The target is a nuclear transport factor 2 family protein from Streptosporangiales, or possibly one domain of it: MGVEQGTPEAVFHELMDLLWRGDTAGWAGLVAEDAVMEFPFAPPGAVRRLDGREAVLAYMAGVPELFEFGAKPETVVHQTTDPGRAVIEMGLSARVRATGAPYEQRYVVVLEVAQGRVTSYRDYWDPLVAQAAGVGA

The starting binder is a nanobody: QVQLQESGGGLVQAGGSLRLSCAASGSTDSINTMGWYRQAPGKLRELVAAILRSGKTIYADSVKGRFTISRDNAKNTVYLQMNSLKAEDTAVYYCNAIAFGAPFLGDYWGQGTQVTVSS

Predicted starting complex, target first:
């Protein structure tokens, strides 16, 4: 509410609302059929790239099953001169469901949107924080 | 540290059935999603089906209604029942497991098993 529809900021806020509700099918529905999601800082052996909406859904459907989310974070949106591209900063407070371990992570997302749908989502996060949380052990 | 072992591929006539199996070993408690991808010559690897720890399933549109993914938790094994096979289903099928170190996923793949559908 209060942002223009179809902009990177509006799309990102809707993505966060959907994820916090556990609606990962809805989340993937905002992703273009041929979109690319990337994790440039993912360590060796981790997923670094997802091609297409169905691969994105397979990935995102598991996220609420892994984490119990804390409060929805505040975001800082940096709109670029390209109206379809923004850089978003946000933090996450969560707990790993399997172990109860806390997970405190910060993200930078380079987001590209066309016609109200995500075409590119580059998700930068700190792999040392993920490793320290013991996720995947 | 997840290892995946596939079995069940082969040659089958169009309209026939085949059942793929994939057994997971190692740090299996960290696995949330298991599934199957396929790659035909000259094409990108594509999702066929996935099953989450909760039992929720995801299917590619091209296989919906013909393929069924299931999971045996006691054996850490997923199965892909493939019915009404078509020539277009010919591909190498890869088992995949996603173990969460969120937001990154630990990404594990089997060796692949060939499925060939003859007309």
């Amino acid at each position: 509410m209060g942002v223009e529809q179809g902009t990177p900021e509006a799309v990102f806020h809707e993505l966060m609302d959907l994820l916090w509700r556990g609606d990962t099918a809805g989340w993937a529905g905002l992703v273009a059929e041929d979109a690319v999601m990337e994790f440039p800082f993912a360590p060796p052996g981790a997923v670094r790239r997802l091609d297409g909406r169905e691969a994105v859904l397979a990935y995102m459907a598991g996220v609420p099953e892994l984490f119990e989310f804390g409060a929805k974070p505040e975001t800082v949106v940096h709109q670029t001169t390209d109206p379809g591209r923004a850089v978003i900063e946000m933090g996450l407070s969560a707990r790993v469901r399997a172990t109860g371990a806390p997970y405190e992570q910060r993200y930078v997302v380079v987001l590209e949107v066309a016609q109200g749908r995500v075409t590119s989502y580059r998700d930068y996060w700190d792999p040392l924080v993920a490793q320290a949380a013991g996720v995947g052990a | 540290q997840v290892q995946l072992q596939e079995s069940g591929g082969g040659l089958v006539q169009a309209g026939g059935s085949l059942r793929l199996s994939c057994a997971a070993s190692g740090s299996t408690d960290s696995i949330n999603t298991m599934g199957w991808y396929r790659q035909a010559p000259g094409k990108l690897r594509e999702l066929v089906a996935a099953i989450l720890r909760s039992g929720k399933t995801i299917y590619a549109d091209s296989v919906k209604g013909r393929f069924t993914i299931s999971r045996d938790n006691a054996k850490n094994t997923v199965y892909l029942q493939m019915n009404s096979l078509k020539a277009e289903d010919t591909a190498v099928y890869y088992c995949n497991a996603i173990a969460f170190g969120a937001p990154f996923l630990g990404d594990y793949w089997g060796q692949g098993t060939q499925v060939t559908v003859s007309s």

The site includes a helical stretch of the target from E54 to L66, a loop from P43 to V47, and nearby residues such as F67, V96, Y103, W125 and A130. Both chains are numbered sequentially, without an antibody numbering scheme. All structures and outcomes here are computed predictions, untested at the bench.

Each round mutates the nanobody and compares the result with the reference, the best design so far. At first that is the starting design, which the prediction cannot place reliably on the target.

What does R to L at position 53 do? It ranks worse, and the starting design remains the reference. This CDR2 mutation trades a positive charge for a hydrophobic side chain, but neither version docks convincingly, so contacts cannot explain the difference.

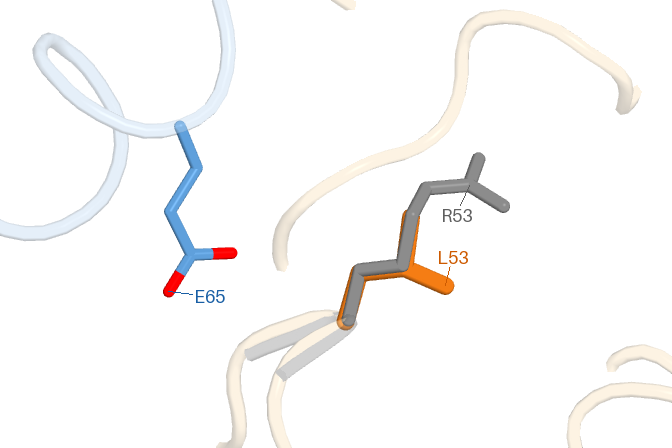
R to L at position 53 near target E65, with the old side chain in gray, the new one in orange and the target's residues in blue. Each close-up shows one of several predicted models, with close polar atoms joined by dashes; the description keeps to bonds found in a majority of the models.

How about F to Y at position 104, in CDR3? This is predicted to boost binding and becomes the reference. The nanobody now has a credible pose, with Y104 resting against the target's P43. Aromatic rings often pair well with proline, but phenylalanine has a ring too, so the added hydroxyl's role is unclear.

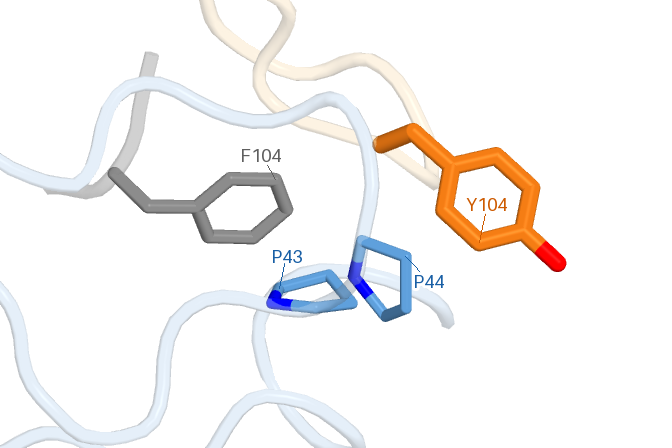
F to Y at position 104 near target P43 and P44, with the old binder laid onto the new pose.

What happens with K to E at position 56? It comes out ahead in the prediction and is kept. The CDR2 lysine only grazed the target's T24, A61 and E65, and the glutamate has no lasting contact. Elsewhere, the binder's I58 gains packing against target E54, while its D61 comes near the like-charged target E33. The benefit may be indirect, through a shift in how the nanobody sits.

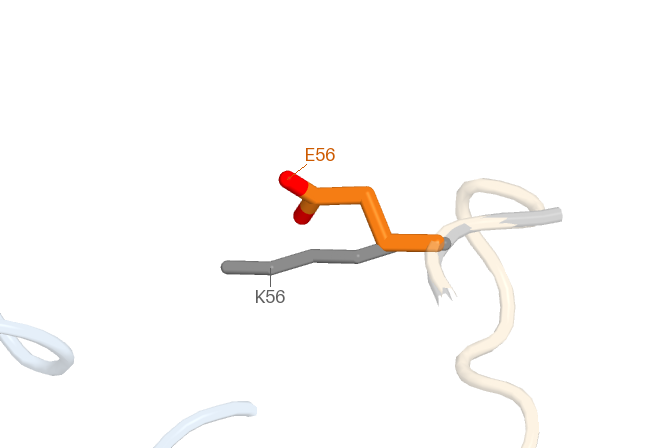
K to E at position 56, with the old binder laid onto the new pose and no target residue close enough to draw.

And A to I at position 50? The mutation is predicted to be very damaging and is dropped. The CDR2 alanine lightly touches the target's A58, and with isoleucine there is no reliable pose. A branched side chain probably needs more room than the helix leaves here.

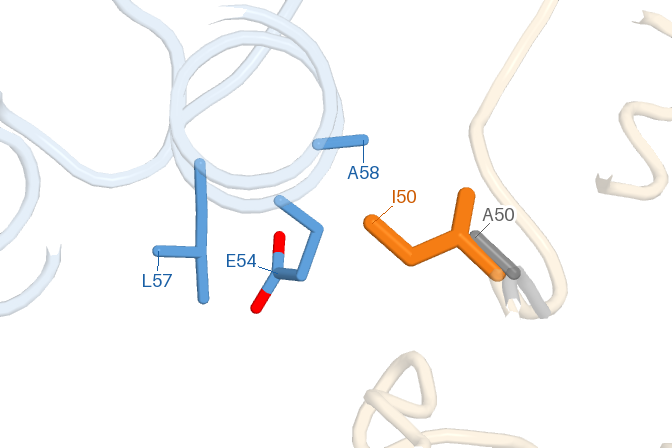
A to I at position 50 near target E54, L57 and A58, with the variant laid onto the earlier design's pose.

What comes of pairing I to R at position 58 with G to N at position 106? The pair ranks far worse, with no dependable pose, and is discarded. In the reference, I58 in CDR2 lies against the target's E54, L57 and A58, while G106 in CDR3 skims target G45, A46 and V47. A charge could spoil the first patch, or a larger polar group could crowd the second.

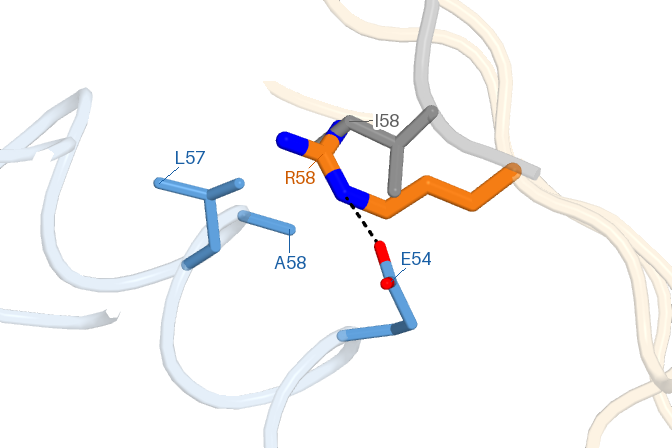
I to R at position 58 near target E54, L57 and A58.

How do I to T at position 98 and L to N at position 105 fare together? They are predicted to diminish binding sharply, and the reference stands. Both original CDR3 residues press on the target's Y59. L105 also meets target G62 and forms a backbone-to-backbone hydrogen bond with target V47. The variant no longer docks convincingly, plausibly because polar side chains suit this hydrophobic patch poorly, though either mutation could be responsible.

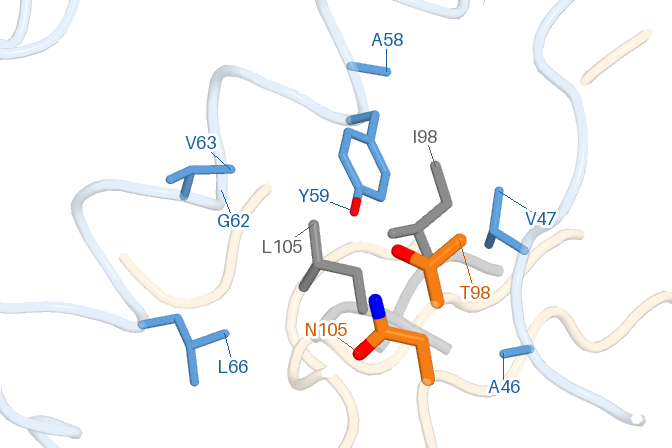
I to T at position 98 and L to N at position 105 near target V47, Y59, G62 and their neighbors.

What about G to A at position 106? It comes out far ahead in the prediction and becomes the reference. Alanine brushes the target's G45, A46 and V47 just as glycine did. The binder's I98 gains contact with target A58, and its Y104 loses contact with target A130. These small changes hardly explain so large a gain, but alanine may steady CDR3 by limiting its backbone's freedom.

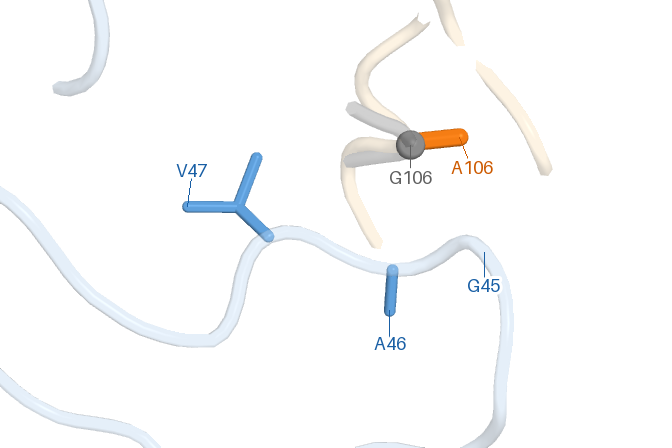
G to A at position 106 near target G45, A46 and V47.

What is the effect of I to V at position 58? It is predicted to be very harmful and is rejected. Valine, one carbon smaller, still meets the target's E54 and L57 but loses A58, as does the binder's I98. A new salt bridge between binder R53 and target E65 does not compensate. Isoleucine's extra reach seems to matter for seating the nanobody on the helix.

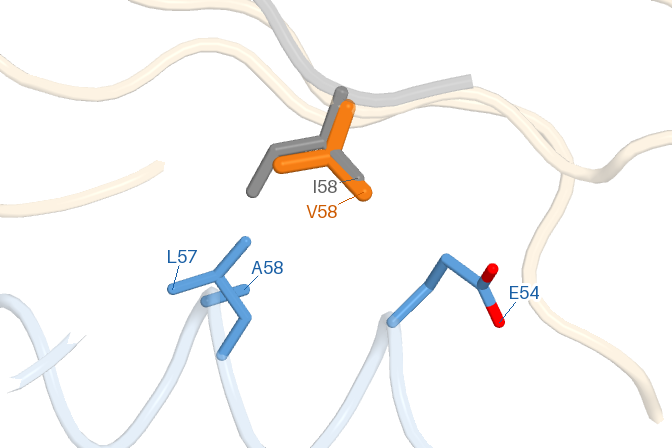
I to V at position 58 near target E54, L57 and A58.

How does A to Y at position 102 turn out? It is predicted to be advantageous and is carried forward. The CDR3 alanine made only glancing contact with the target's V96, A98 and G134, whereas tyrosine settles against L66, V96 and A98. The binder's P103 gives up target V96, but the large ring probably covers this nonpolar surface better.

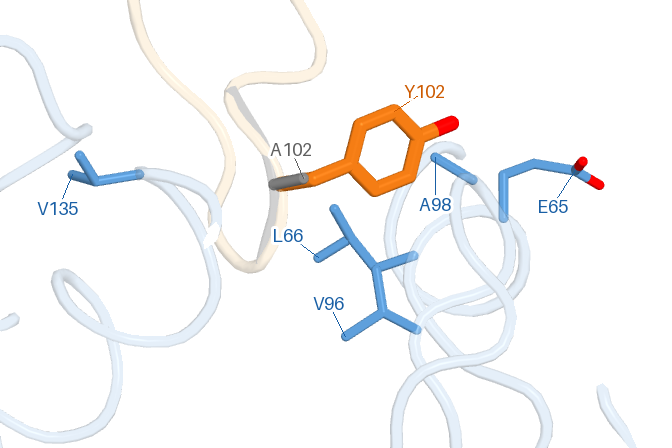
A to Y at position 102 near target L66, V96, A98 and their neighbors.

What follows from F to Y at position 100 together with D to N at position 107, both in CDR3? The pair ranks far worse and is set aside. Y100 keeps the phenylalanine's contacts with target E65 and L66 but loses G62, and the binder's I98 loses target A58. N107, like aspartate, forms a backbone hydrogen bond with target G45 and leans on V47. The added hydroxyl or the lost charge could be the cause.

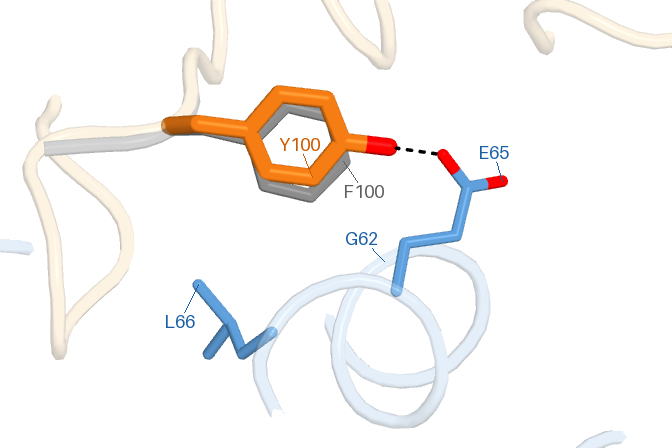
F to Y at position 100 near target G62, E65 and L66.

And Y to Q at position 102, combined with D to N at position 107? This comes out far behind in the prediction, leaving the reference unchanged. Glutamine retains the target's A98 but not L66 or V96, while position 107 keeps its contacts. The binder's I98 and F100 also lose target A58 and G62, respectively. Losing the ring is a plausible cause, but N107 is shared with the previous round and is also suspect.

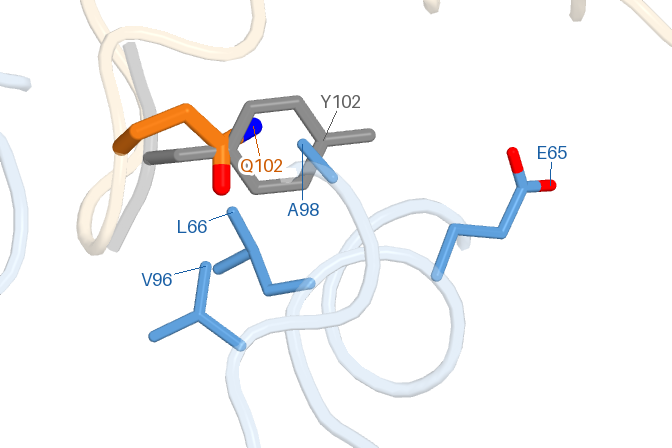
Y to Q at position 102 near target E65, L66, V96 and A98.

What do L to A at position 52 and F to P at position 100 do? Together they are predicted to be very damaging and are not kept. In CDR2, L52 rested on the target's A61, which alanine does not steadily reach. Proline holds target L66 but loses G62 and E65, and the binder's L105 picks up target V63. Both mutations thin the packing along the helix, so neither can be singled out.

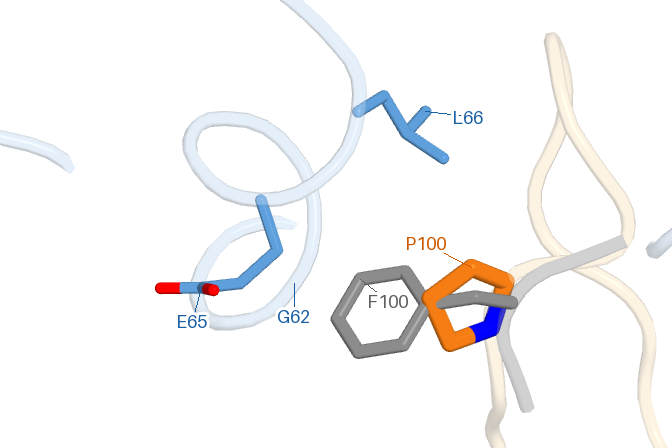
F to P at position 100 near target G62, E65 and L66.

How about F to V at position 100? It is predicted to be tolerated, ranking about level, so the reference stays. Valine keeps the target's E65 and L66 and gives up G62, while the binder's Y102 loses target L66 and V96. An aromatic ring appears to be optional at position 100.

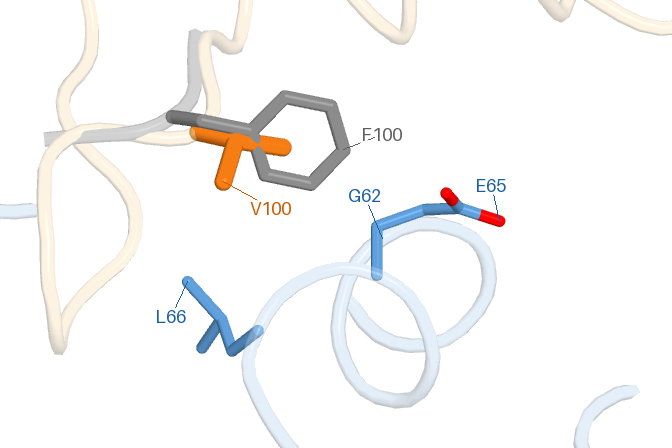
F to V at position 100 near target G62, E65 and L66.

What happens when I to L at position 58 joins Y to F at position 104? The combination ranks far worse and is dropped. Leucine keeps the target's L57 and A58 but loses E54. Phenylalanine keeps target P43 and A46 but loses W125. Earlier rounds favored both isoleucine and tyrosine at these positions, so either mutation, or both, may contribute.

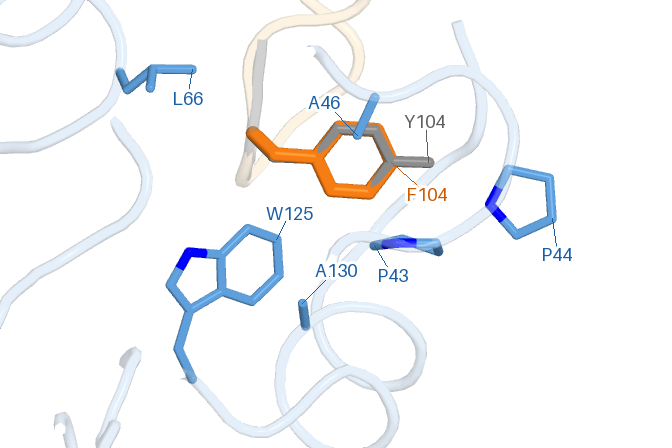
Y to F at position 104 near target P43, A46, W125 and their neighbors.

What does N to L at position 32, in CDR1, bring? It is predicted to diminish binding and is discarded. Asparagine grazes the target's A61 and G62, and leucine grazes G62 and E65 instead. The binder's F100 also loses target G62. Leucine may disturb its neighbor without adding firm packing of its own.

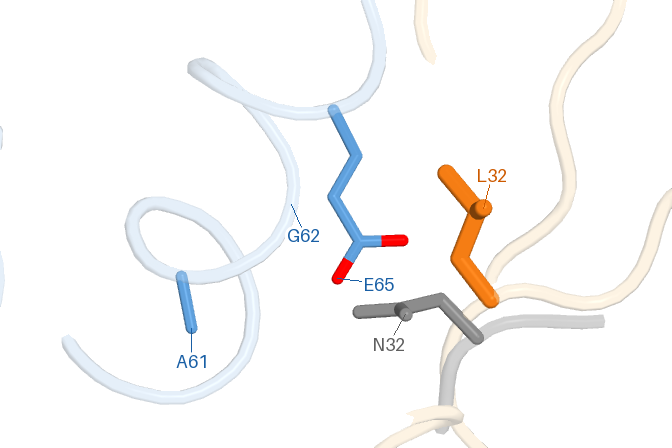
N to L at position 32 near target A61, G62 and E65.

How does F to V at position 100 fare alongside P to A at position 103? The pair is predicted to be helpful and becomes the reference. V100 again keeps target E65 and L66 without G62. The binder's A103 retains the proline's contacts with target F67, Y103 and A130, but not A133. Meanwhile, the binder's Y102 trades target L66 for T99, A133 and G134. Since V100 alone was neutral, the gain likely comes from A103 or the combination, perhaps by letting Y102 resettle.

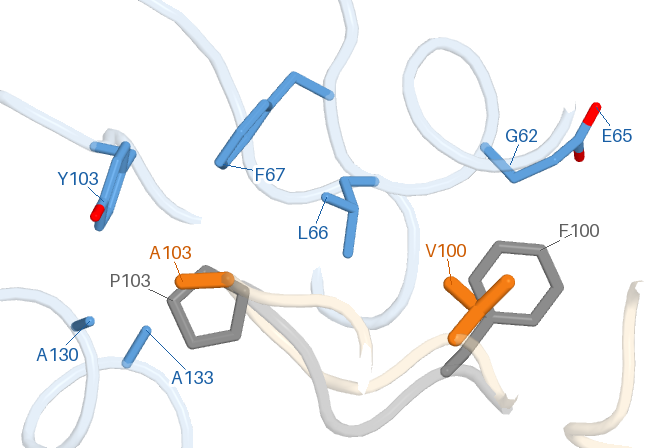
F to V at position 100 and P to A at position 103 near target E65, L66, F67, Y103, A130 and their neighbors.

What about Y to F at position 59? It is predicted to be harmless but no better, and the reference stays. Either ring at this CDR2 position only brushes the target's E54, so the hydroxyl seems to contribute little.

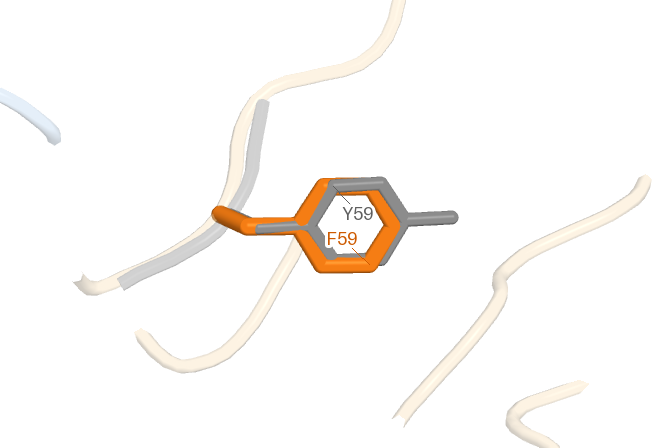
Y to F at position 59, with no target residue close enough to draw.

And A to G at position 103? It ranks about the same and is not adopted. Alanine's packing against target F67, Y103 and A130 fades to light contact with these residues, L66 and A133. The binder's Y104 exchanges target W125 for A130. The alanine's methyl group appears dispensable.

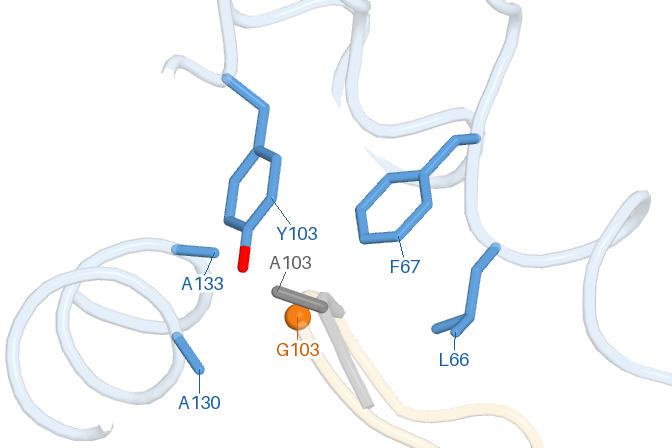
A to G at position 103 near target L66, F67, Y103, A130 and A133.

The best design overall is the one from round 16: QVQLQESGGGLVQAGGSLRLSCAASGSTDSINTMGWYRQAPGKLRELVAAILRSGETIYADSVKGRFTISRDNAKNTVYLQMNSLKAEDTAVYYCNAIAVGYAYLADYWGQGTQVTVSS

It carries E56, V100, Y102, A103, Y104 and A106, ranks far better than the start, and has a confidently predicted interface.

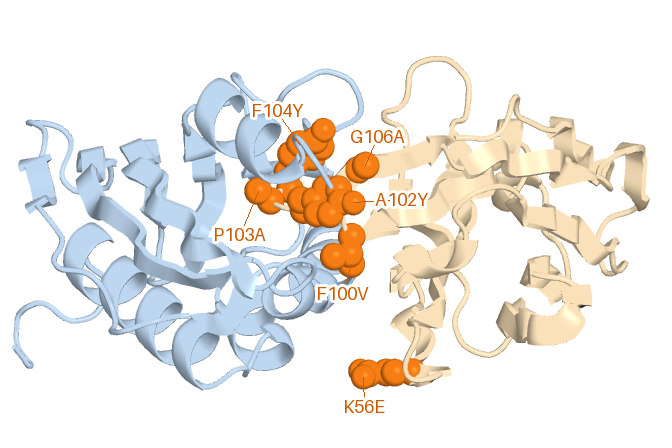
The final complex, with the target in pale blue, the binder in pale orange and side chains that differ from the start as orange spheres.

For this target, the predictions favor mostly hydrophobic packing along the helix. The binder's I58 covers target E54, L57 and A58, its L52 meets A61, and its I98 and L105 share Y59. Binder T33 forms a hydrogen bond to the backbone of target A58, with framework residues Y37 and L47 resting on target A55 and E54.

In CDR3, they favor tyrosine at position 102, against the target's V96, A98 and the region around A133, and at position 104, against its P43, A46 and W125. Position 100 accepts valine or phenylalanine, position 103 does well with a small residue, and position 106 prefers alanine to glycine. Binder L105 and D107 hold the target's loop through backbone hydrogen bonds to V47 and G45. At the edge, in CDR2, position 56 prefers glutamate to lysine.

The predictions argue against isoleucine at position 50, valine at 58 and leucine at 32 or 53. Polar replacements at 98, 102 or 105, alanine at 52 and asparagine at 107 are also best avoided, though the evidence against them comes only from paired mutations.